A protein surface crowded with carboxylates is a demanding place to bind, because each charge that loses water needs a hydrogen-bond donor or an opposite charge in return. The site considered here, on a START-like domain-containing protein from Bacteroidota, mixed such acidic side chains with aromatic ones across strands, loops and a helix. The binder was a 121-residue nanobody, numbered sequentially and not by an antibody scheme.

Target sequence: MGRTKLQLEFLFKASPNILYTFLTTPACIVRWFCDKAEVDEHQITYSWSGNEEVALILADHEEEVLRLKWADSDYDSEYLEFKISESPVTGETILELTDFCDENELNDTRQYWNQQIKNLQKECGG

Starting nanobody: QLQLVETGGGLVKPGGSLRLSCVVSGFTIGNFIMAWVRQAPGKELEWVSSISGYSGKTYYEDSVKGRFTISTDNAKNTLYLQMSSLKPEDTAVYYCARARIIMGELRVTHWGQGTQVTVSS

In silico complex, binder last:
């Protein structure tokens, strides 16, 4: 089973500061992504239906990059990344999302992230 | 190289008890969600119980709450299921499993070979 990189790009009306807050603040994370969240210097712990997943923080540059590695990943080189920038043309906030999945789950993973980011846009003001 | 090996199954009378063990090699159970999943004859797979390696939090399917206890011994890299007050409805093959959340849903990533539990007079 081959692994593939998925890269997606989304536009937001919310500022980079607000978007970054919704990625890193527990009270904000639970509004779009998971049921419970805990954050410290080294990791984010997400919960869905009482099941926990720990994401190790590989990089955290405020308002620019959050790169995570699932602690239970079998793939050392894989990561989940949220990169924030601004459009030089429109001034809108750009979120670049990178994830990895099995090749046969690519469409499902894309649909999953499209829905999650739609929820995020709704919660943070677009 | 990853192996999950279940033992402790067998034939038991209704009301009896069994303890299932799963000896794990190739990874450290304390870093993962570990679970017991069962399949009764002619039925679909059913999640029985899970335990978080991170926090130790446990989950139980409603029909086994109060009768089954999941636990780990990290020093022996072993997962347990203590089953008591067994009913004929608990008859199934019981699988030790490693799991993770994928797209918001708990999924088994690695299976043991299973051990048969039969509850009958």
């Amino acid at each position: 089973m081959g692994r593939t990189k998925l890269q997606l790009e989304f536009l937001f009306k919310a500022s980079p500061n607000i978007l970054y807050t919704f990625l890193t603040t527990p009270a904000c994370i639970v509004r779009w992504f998971c049921d419970k969240a805990e954050v410290d210097e080294h990791q984010i712990t997400y919960s869905w239906s009482g099941n926990e997943e720990v994401a190790l923080i590989l990089a955290d540059h405020e308002e620019e990059v959050l790169r995570l590695k699932w602690a239970d990943s079998d793939y050392d080189s894989e990561y989940l990344e949220f990169k924030i920038s601004e459009s030089p043309v429109t001034g809108e906030t750009i979120l670049e999302l990178t994830d990895f999945c099995d090749e046969n789950e690519l469409n499902d993973t894309r649909q999953y992230w499209n829905q999650q980011i739609k929820n995020l846009q709704k919660e943070c003001g677009g | 190289q990853l192996q999950l090996v279940e033992t402790g199954g067998g034939l038991v009378k209704p009301g009896g008890s069994l303890r299932l063990s799963c000896v794990v090699s190739g990874f450290t159970i304390g870093n993962f969600i570990m679970a017991w999943v069962r399949q009764a004859p002619g039925k679909e797979l059913e999640w029985v119980s899970s335990i978080s390696g991170y926090s130790g939090k446990t989950y139980y399917e409603d029909s086994v709450k109060g009768r089954f206890t999941i636990s780990t011994d990290n020093a022996k890299n072993t997962l347990y299921l203590q089953m008591s007050s067994l009913k004929p409805e608990d008859t199934a093959v019981y699988y030790c499993a490693r799991a993770r959340i994928i797209m918001g849903e708990l999924r088994v990533t690695h299976w043991g070979q299973g051990t048969q539990v039969t509850v009958s007079s």

All structures and binding changes were computed, not measured, and reflect a model's assessment of each variant's interface. Each variant was built on the current lead, initially the starting nanobody, and every substitution lay in one of the binder's three recognition loops, CDR1 to CDR3.

## Variant 1: Met103→His

Met103 in CDR3, which rested against Asp108, Thr109 and Tyr112 of the target helix, became histidine. With Met103→His in place, the nanobody was predicted to bind about as well as before, and the lead stood. Histidine kept the contacts with Thr109 and Tyr112 but not Asp108, suggesting some latitude here.

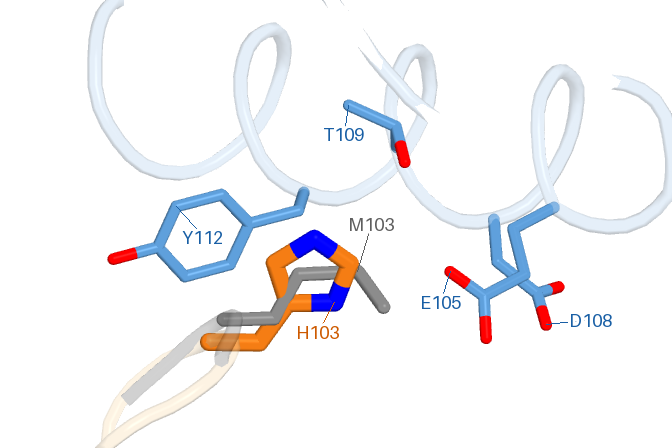
Met103→His, with the old side chain in gray, the new one in orange, and target Glu105, Asp108, Thr109 and Tyr112 in blue. These views use one predicted model apiece and draw its polar contacts as dashes; the description keeps to bonds found in a majority of the models.

## Variant 2: Arg107→Ser

Arg107 in CDR3 formed a salt bridge with target Glu105. The Arg107→Ser variant was modelled as binding less tightly than the current lead and was dropped. Serine had no lasting contact with the target, so the lost charge pairing was the likely cost.

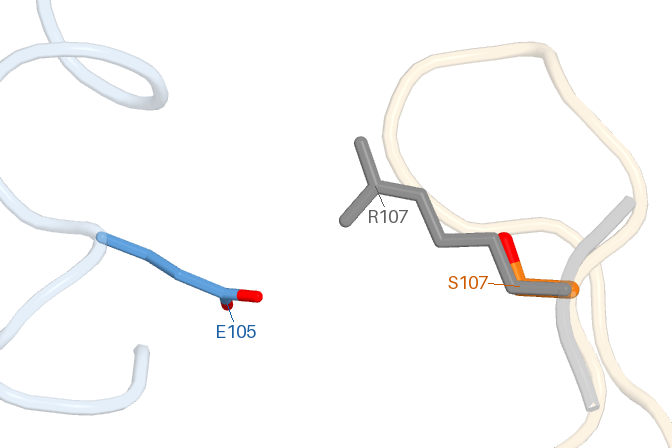
Arg107→Ser, shown with target Glu105.

## Variant 3: Ser52→His

The binder's Ser52, in CDR2, was hydrogen-bonded to the target's Glu52. Ser52→His weakened predicted binding and was not kept. Histidine instead lay against target Asn51 and hydrogen-bonded to it, apparently a poor exchange for a small hydroxyl paired with a carboxylate.

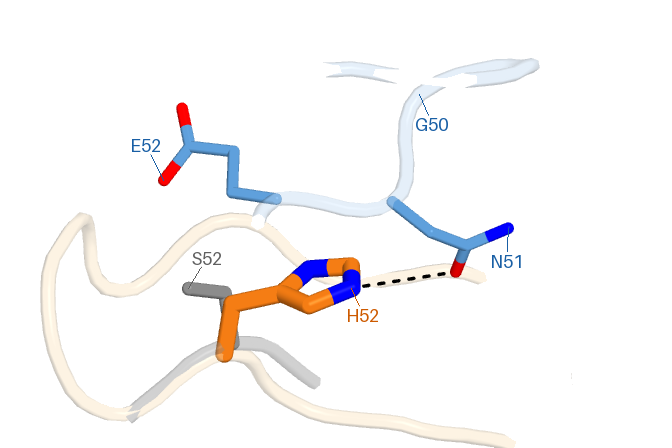
Ser52→His, shown with target Gly50, Asn51 and Glu52.

## Variant 4: Phe32→Val

Phe32 in CDR1 leaned on target Asp72. In the prediction, Phe32→Val seemed to bind about as strongly as the current lead, which was retained. Valine only grazed Asp72, while binder Arg98 gained a hydrogen bond to that residue's backbone, perhaps offsetting the lost packing.

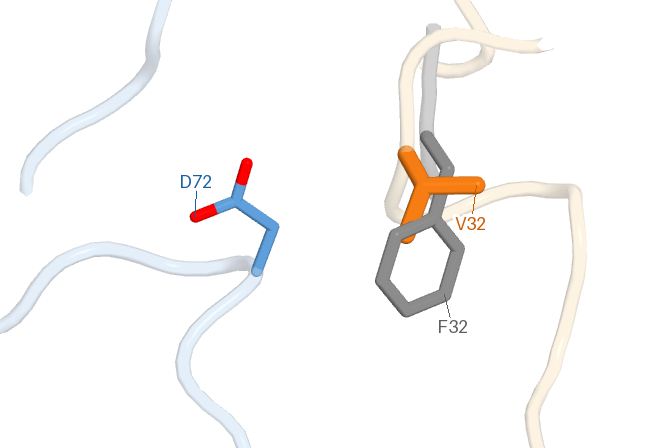
Phe32→Val, shown with target Asp72.

## Variant 5: Phe32→Tyr, Ser55→Asn and Ile101→Phe

Phe32 touched target Asp72, and Ser55 in CDR2 hydrogen-bonded to target Glu52. Ile101 in CDR3 nestled against target Trp48, Asn51 and Glu53, with a backbone hydrogen bond to the last. According to the model, binding fell steeply after these three substitutions, and they were discarded. No reliable binding arrangement emerged. Crowding by phenylalanine at 101 was one possible cause, but no substitution was isolated.

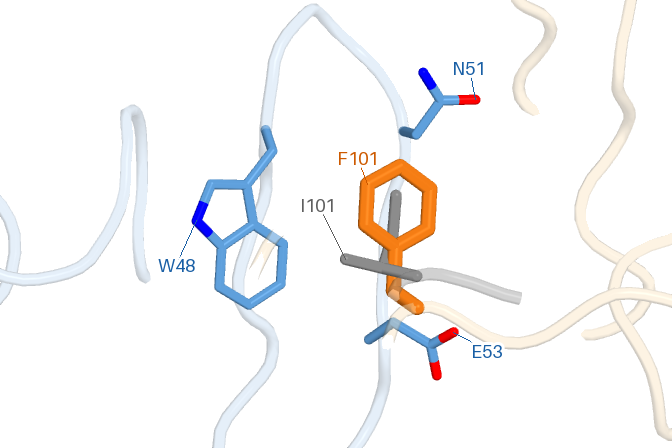
Ile101→Phe, shown with target Trp48, Asn51 and Glu53.

## Variant 6: Lys57→Arg, Arg100→Asn and Arg107→Ser

Lys57 in CDR2 and Arg100 and Arg107 in CDR3 formed salt bridges with target Glu52, Asp72 and Glu105, respectively. With all three replaced, the nanobody was expected to bind far worse, and the lead was unchanged. The model could not place it with confidence. Removing two positive charges probably suited this acidic surface badly, and Arg107→Ser had already been unfavorable alone.

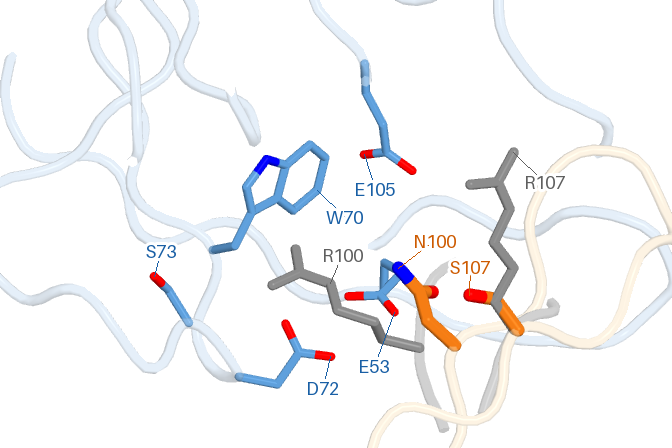
Arg100→Asn and Arg107→Ser overlaid on the earlier design's pose, with target Glu53, Trp70, Asp72, Ser73 and Glu105.

## Variant 7: Ile101→Val

Ile101, seated against target Trp48, Asn51 and Glu53, was shortened by one carbon. The Ile101→Val variant was predicted to bind more tightly and became the current lead. Valine kept the same partners and the backbone hydrogen bond to Glu53, so the contacts did not explain the gain. The smaller branched side chain may have let CDR3 settle more easily against the target strand.

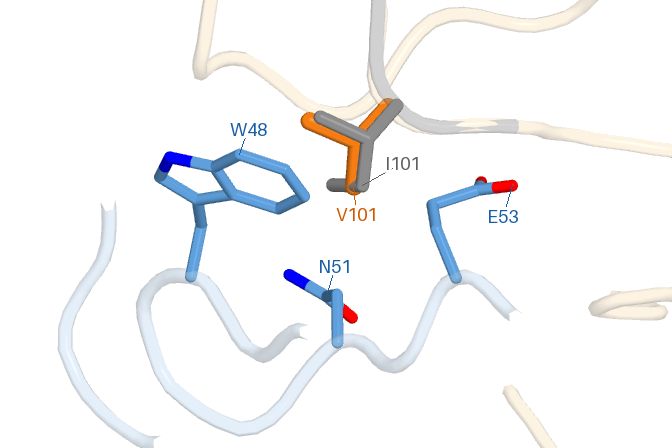
Ile101→Val, shown with target Trp48, Asn51 and Glu53.

## Variant 8: Gly104→Pro

Gly104 in CDR3 only brushed target Trp48 and Tyr112. Gly104→Pro greatly weakened computed binding and was rejected. The binder's position became uncertain. Glycine allows backbone angles that proline's ring forbids, so the substitution may have distorted the loop or added bulk where there was little room.

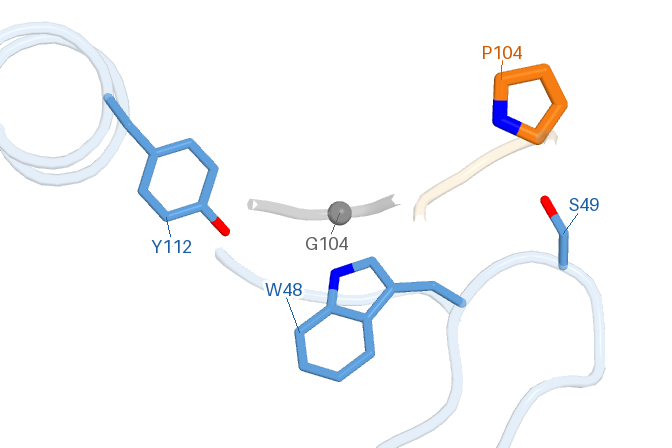
Gly104→Pro overlaid on the earlier design's pose, with target Trp48, Ser49 and Tyr112.

## Variant 9: Arg100→Asn

Arg100 lay against target Asp72 and formed a salt bridge with it. As modelled, the Arg100→Asn variant appeared to bind far less strongly than the current lead, so arginine stayed. No dependable complex was obtained. Asparagine has neither the charge nor the reach of arginine, and this substitution alone might have sufficed to cause the loss in variant 6.

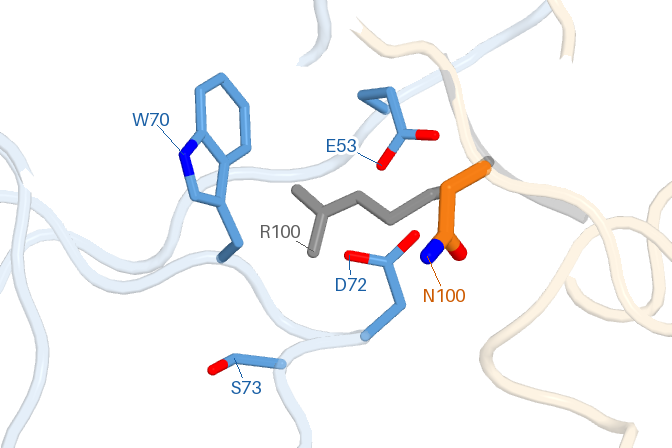
Arg100→Asn overlaid on the earlier design's pose, with target Glu53, Trp70, Asp72 and Ser73.

## Variant 10: Thr28→Ser, Tyr54→Phe and Met103→His

Thr28 in CDR1 had no persistent target contact, Tyr54 in CDR2 rested on target Val54, and Met103 now touched target Asp108 and Tyr112. Per the model, binding moved upward after the three substitutions, and all were carried into the current lead.

Ser28 remained unengaged, Phe54 stayed on Val54, and His103 met target Asp108, Thr109 and Tyr112. The gain came despite loss of the salt bridge from binder Arg107 to target Glu105. A less polar ring may have suited Val54, but credit could not be assigned, and Met103→His alone had been neutral in the starting nanobody.

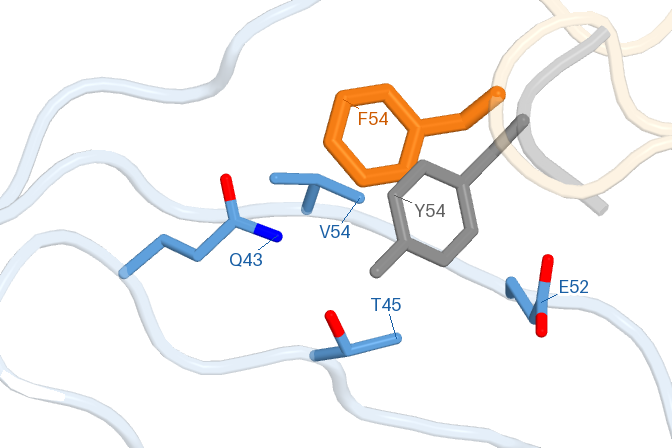
Tyr54→Phe, shown with target Gln43, Thr45, Glu52 and Val54.

## Variant 11: Ser55→Gly

Ser55 donated a hydrogen bond to target Glu52. With Ser55→Gly in place, the nanobody was predicted to bind worse, and serine was retained. Glycine made no stable contact, and binder Ser52 also lost its bond to Glu52, suggesting that the two serines held the carboxylate together.

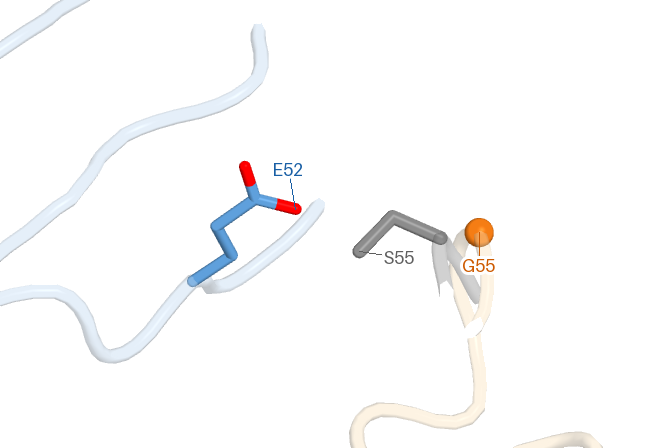
Ser55→Gly, shown with target Glu52.

## Variant 12: Ser55→Gln

The same serine, bonded to target Glu52, was next exchanged for a longer polar residue. The Ser55→Gln variant was computed to bind less tightly than the current lead and was set aside. Glutamine lay against Glu52 and hydrogen-bonded to it, and binder His103 gained a hydrogen bond to target Thr109. However, binder Ser52 again lost Glu52, implying that the geometry of the serine pair mattered more than simply having a donor at 55.

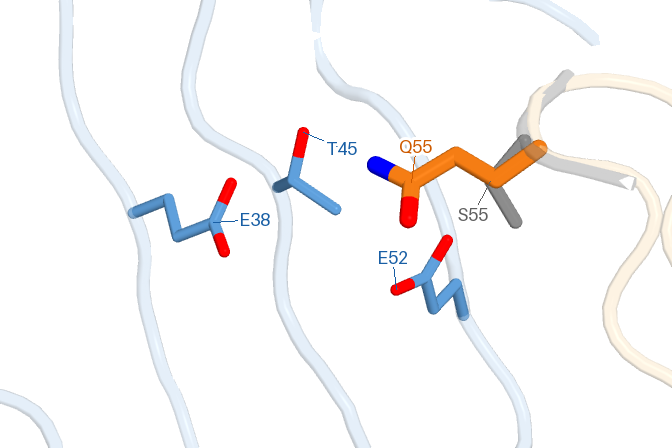
Ser55→Gln, shown with target Glu38, Thr45 and Glu52.

## Variant 13: Phe32→His

Phe32 still presented its ring to target Asp72. Phe32→His strengthened predicted binding, giving a new current lead. Histidine kept that contact, while binder Arg100 shifted its packing from target Asp72 to Glu53. A polar ring may have been a better neighbor for the carboxylate, although the arginine's shift could also have contributed.

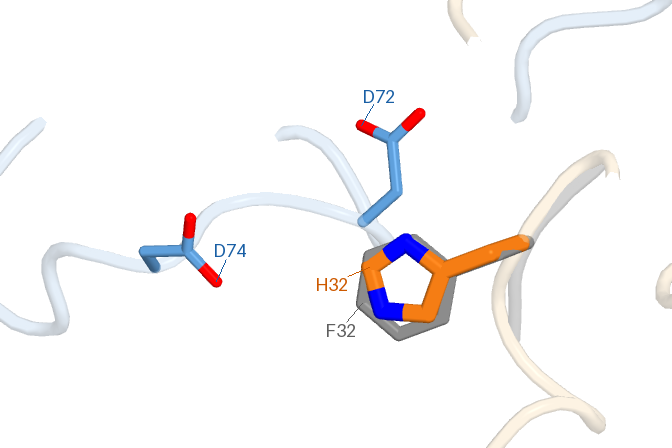
Phe32→His, shown with target Asp72 and Asp74.

## Variant 14: Val101→Met

Val101 sat against target Trp48, Asn51 and Glu53. In the model, the Val101→Met variant seemed to bind much less strongly than the current lead, and it was discarded. Methionine preserved those contacts and the backbone hydrogen bond, while binder Arg100 moved its packing back from Glu53 to Asp72. These small differences hardly explained so large a loss, but a long, flexible side chain may have fitted poorly where compact valine did well.

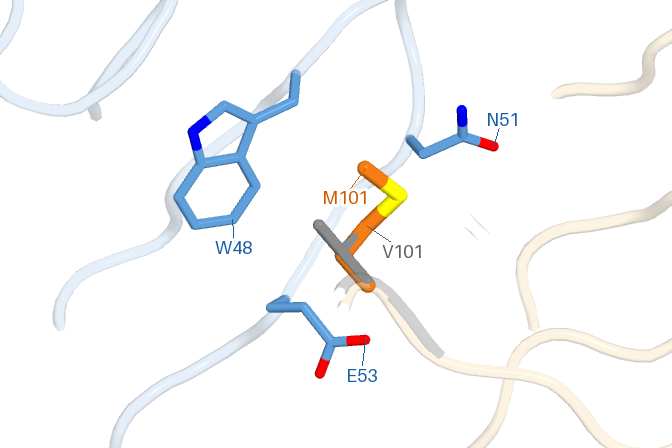
Val101→Met, shown with target Trp48, Asn51 and Glu53.

## Variant 15: His32→Tyr, Val101→Met and His103→Gly

His32 touched target Asp72, Val101 occupied the patch around target Trp48, and His103 lay along the target helix. Modelled binding dropped sharply after the three substitutions, and none was kept. The prediction gave no trustworthy pose to inspect. Val101→Met could have accounted for the drop by itself, leaving the effects of Tyr32 and Gly103 unresolved.

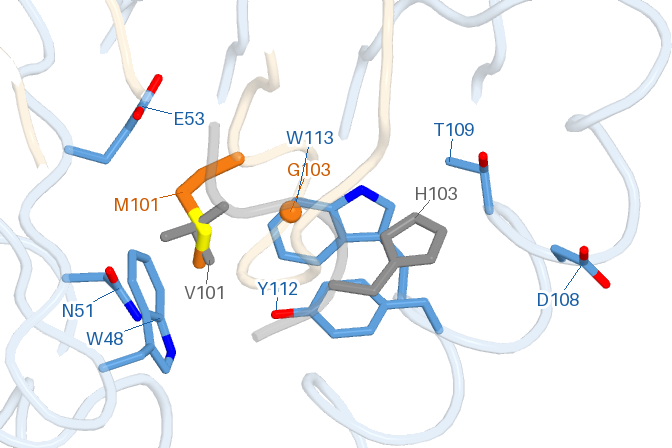
Val101→Met and His103→Gly, shown with target Trp48, Asn51, Glu53, Asp108, Thr109, Tyr112 and Trp113.

## Variant 16: Phe54→Tyr, Lys57→Ile and Val101→Met

Phe54 covered target Val54 and Ala71, Lys57 by now only skimmed target Gly50, and Val101 met target Trp48, Asn51 and Glu53. With these substitutions in place, the nanobody was predicted to bind far worse, and the lead stood. Tyr54 and Met101 kept their predecessors' contacts, while Ile57 lightly touched target Gly50 and Glu52. The contacts offered little explanation, but variant 14 made Met101 the likeliest cause.

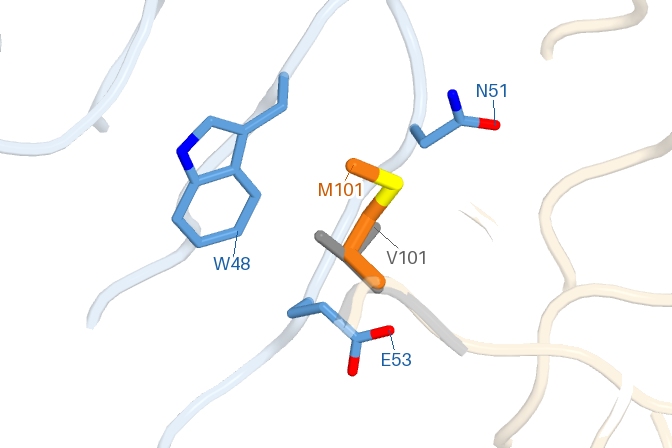
Val101→Met, shown with target Trp48, Asn51 and Glu53.

## Variant 17: His103→Tyr

His103 rested against target Asp108, Thr109 and Tyr112. The His103→Tyr variant was expected to bind about as tightly as the current lead, so histidine stayed. Tyrosine retained this packing and added hydrogen bonds to the backbone and side chain of Thr109. These may only have repaid the cost of displacing water.

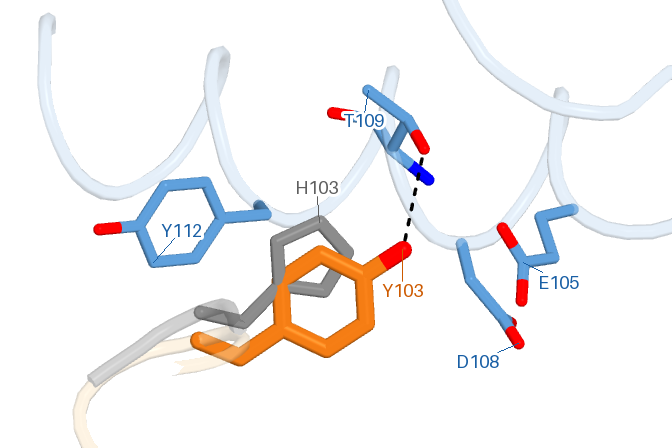
His103→Tyr, shown with target Glu105, Asp108, Thr109 and Tyr112.

## Variant 18: Leu106→Ala

Leu106 in CDR3 pressed against target Asn51. Leu106→Ala weakened predicted binding and was not adopted. Alanine still reached Asn51, but binder Arg100 lost its packing and salt bridge with target Glu53 and settled against Asp72. Leucine's bulk may therefore have helped to organize the loop.

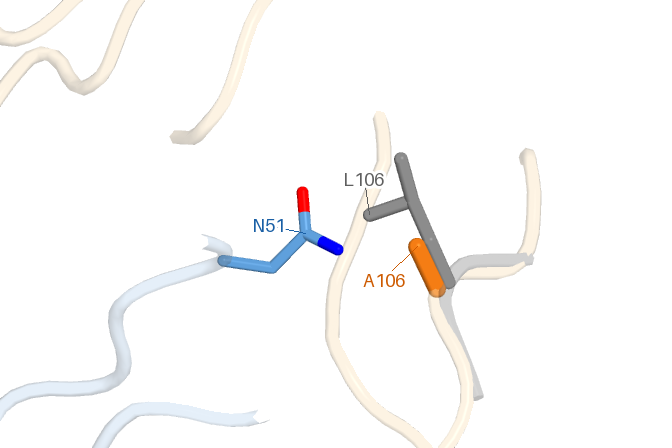
Leu106→Ala, shown with target Asn51.

## The final design and the target's preferences

The best design was variant 13, carrying Thr28→Ser, Phe32→His, Tyr54→Phe, Ile101→Val and Met103→His. It was predicted to bind far better than the starting nanobody, with a confidently modelled interface.

Final sequence: QLQLVETGGGLVKPGGSLRLSCVVSGFSIGNHIMAWVRQAPGKELEWVSSISGFSGKTYYEDSVKGRFTISTDNAKNTLYLQMSSLKPEDTAVYYCARARVIHGELRVTHWGQGTQVTVSS

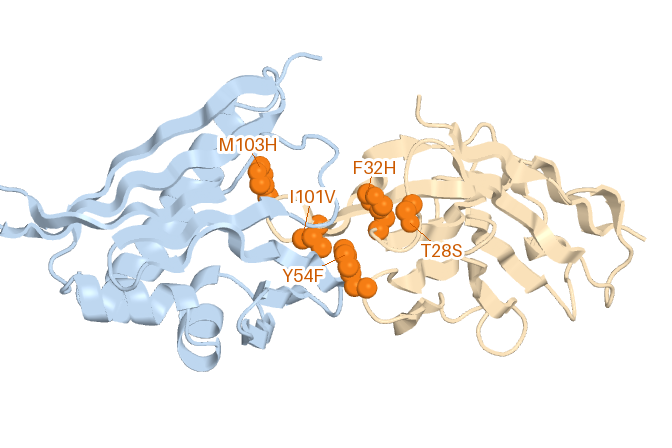
The final complex, with the target in pale blue, the binder in pale orange and side chains that differ from the start as orange spheres.

The predictions favored a binder that met the target's acids with positive charges and small hydrogen-bond donors. Binder Arg100 bridged target Glu53 and Asp72, Ser52 and Ser55 shared target Glu52, and Arg98, which was never varied, paired with target Asp74. Beside target Asp72, histidine was preferred to phenylalanine at binder position 32.

For packing, the predictions favored compact valine at binder position 101, against target Trp48, Asn51 and Glu53, and leucine over alanine at 106. Binder Phe54 covered target Val54 and Ala71, though its benefit was never isolated. Position 103, facing the helix, accepted methionine, histidine or tyrosine.

The models argued against removing the charge at 100, placing methionine at 101 or proline at 104, and resizing either serine of the pair. Losing Arg107 was also costly in the starting nanobody, although its salt bridge later disappeared. Added hydrogen bonds did not reliably improve predicted binding, and unfavorable substitutions often disturbed a neighboring residue's contacts.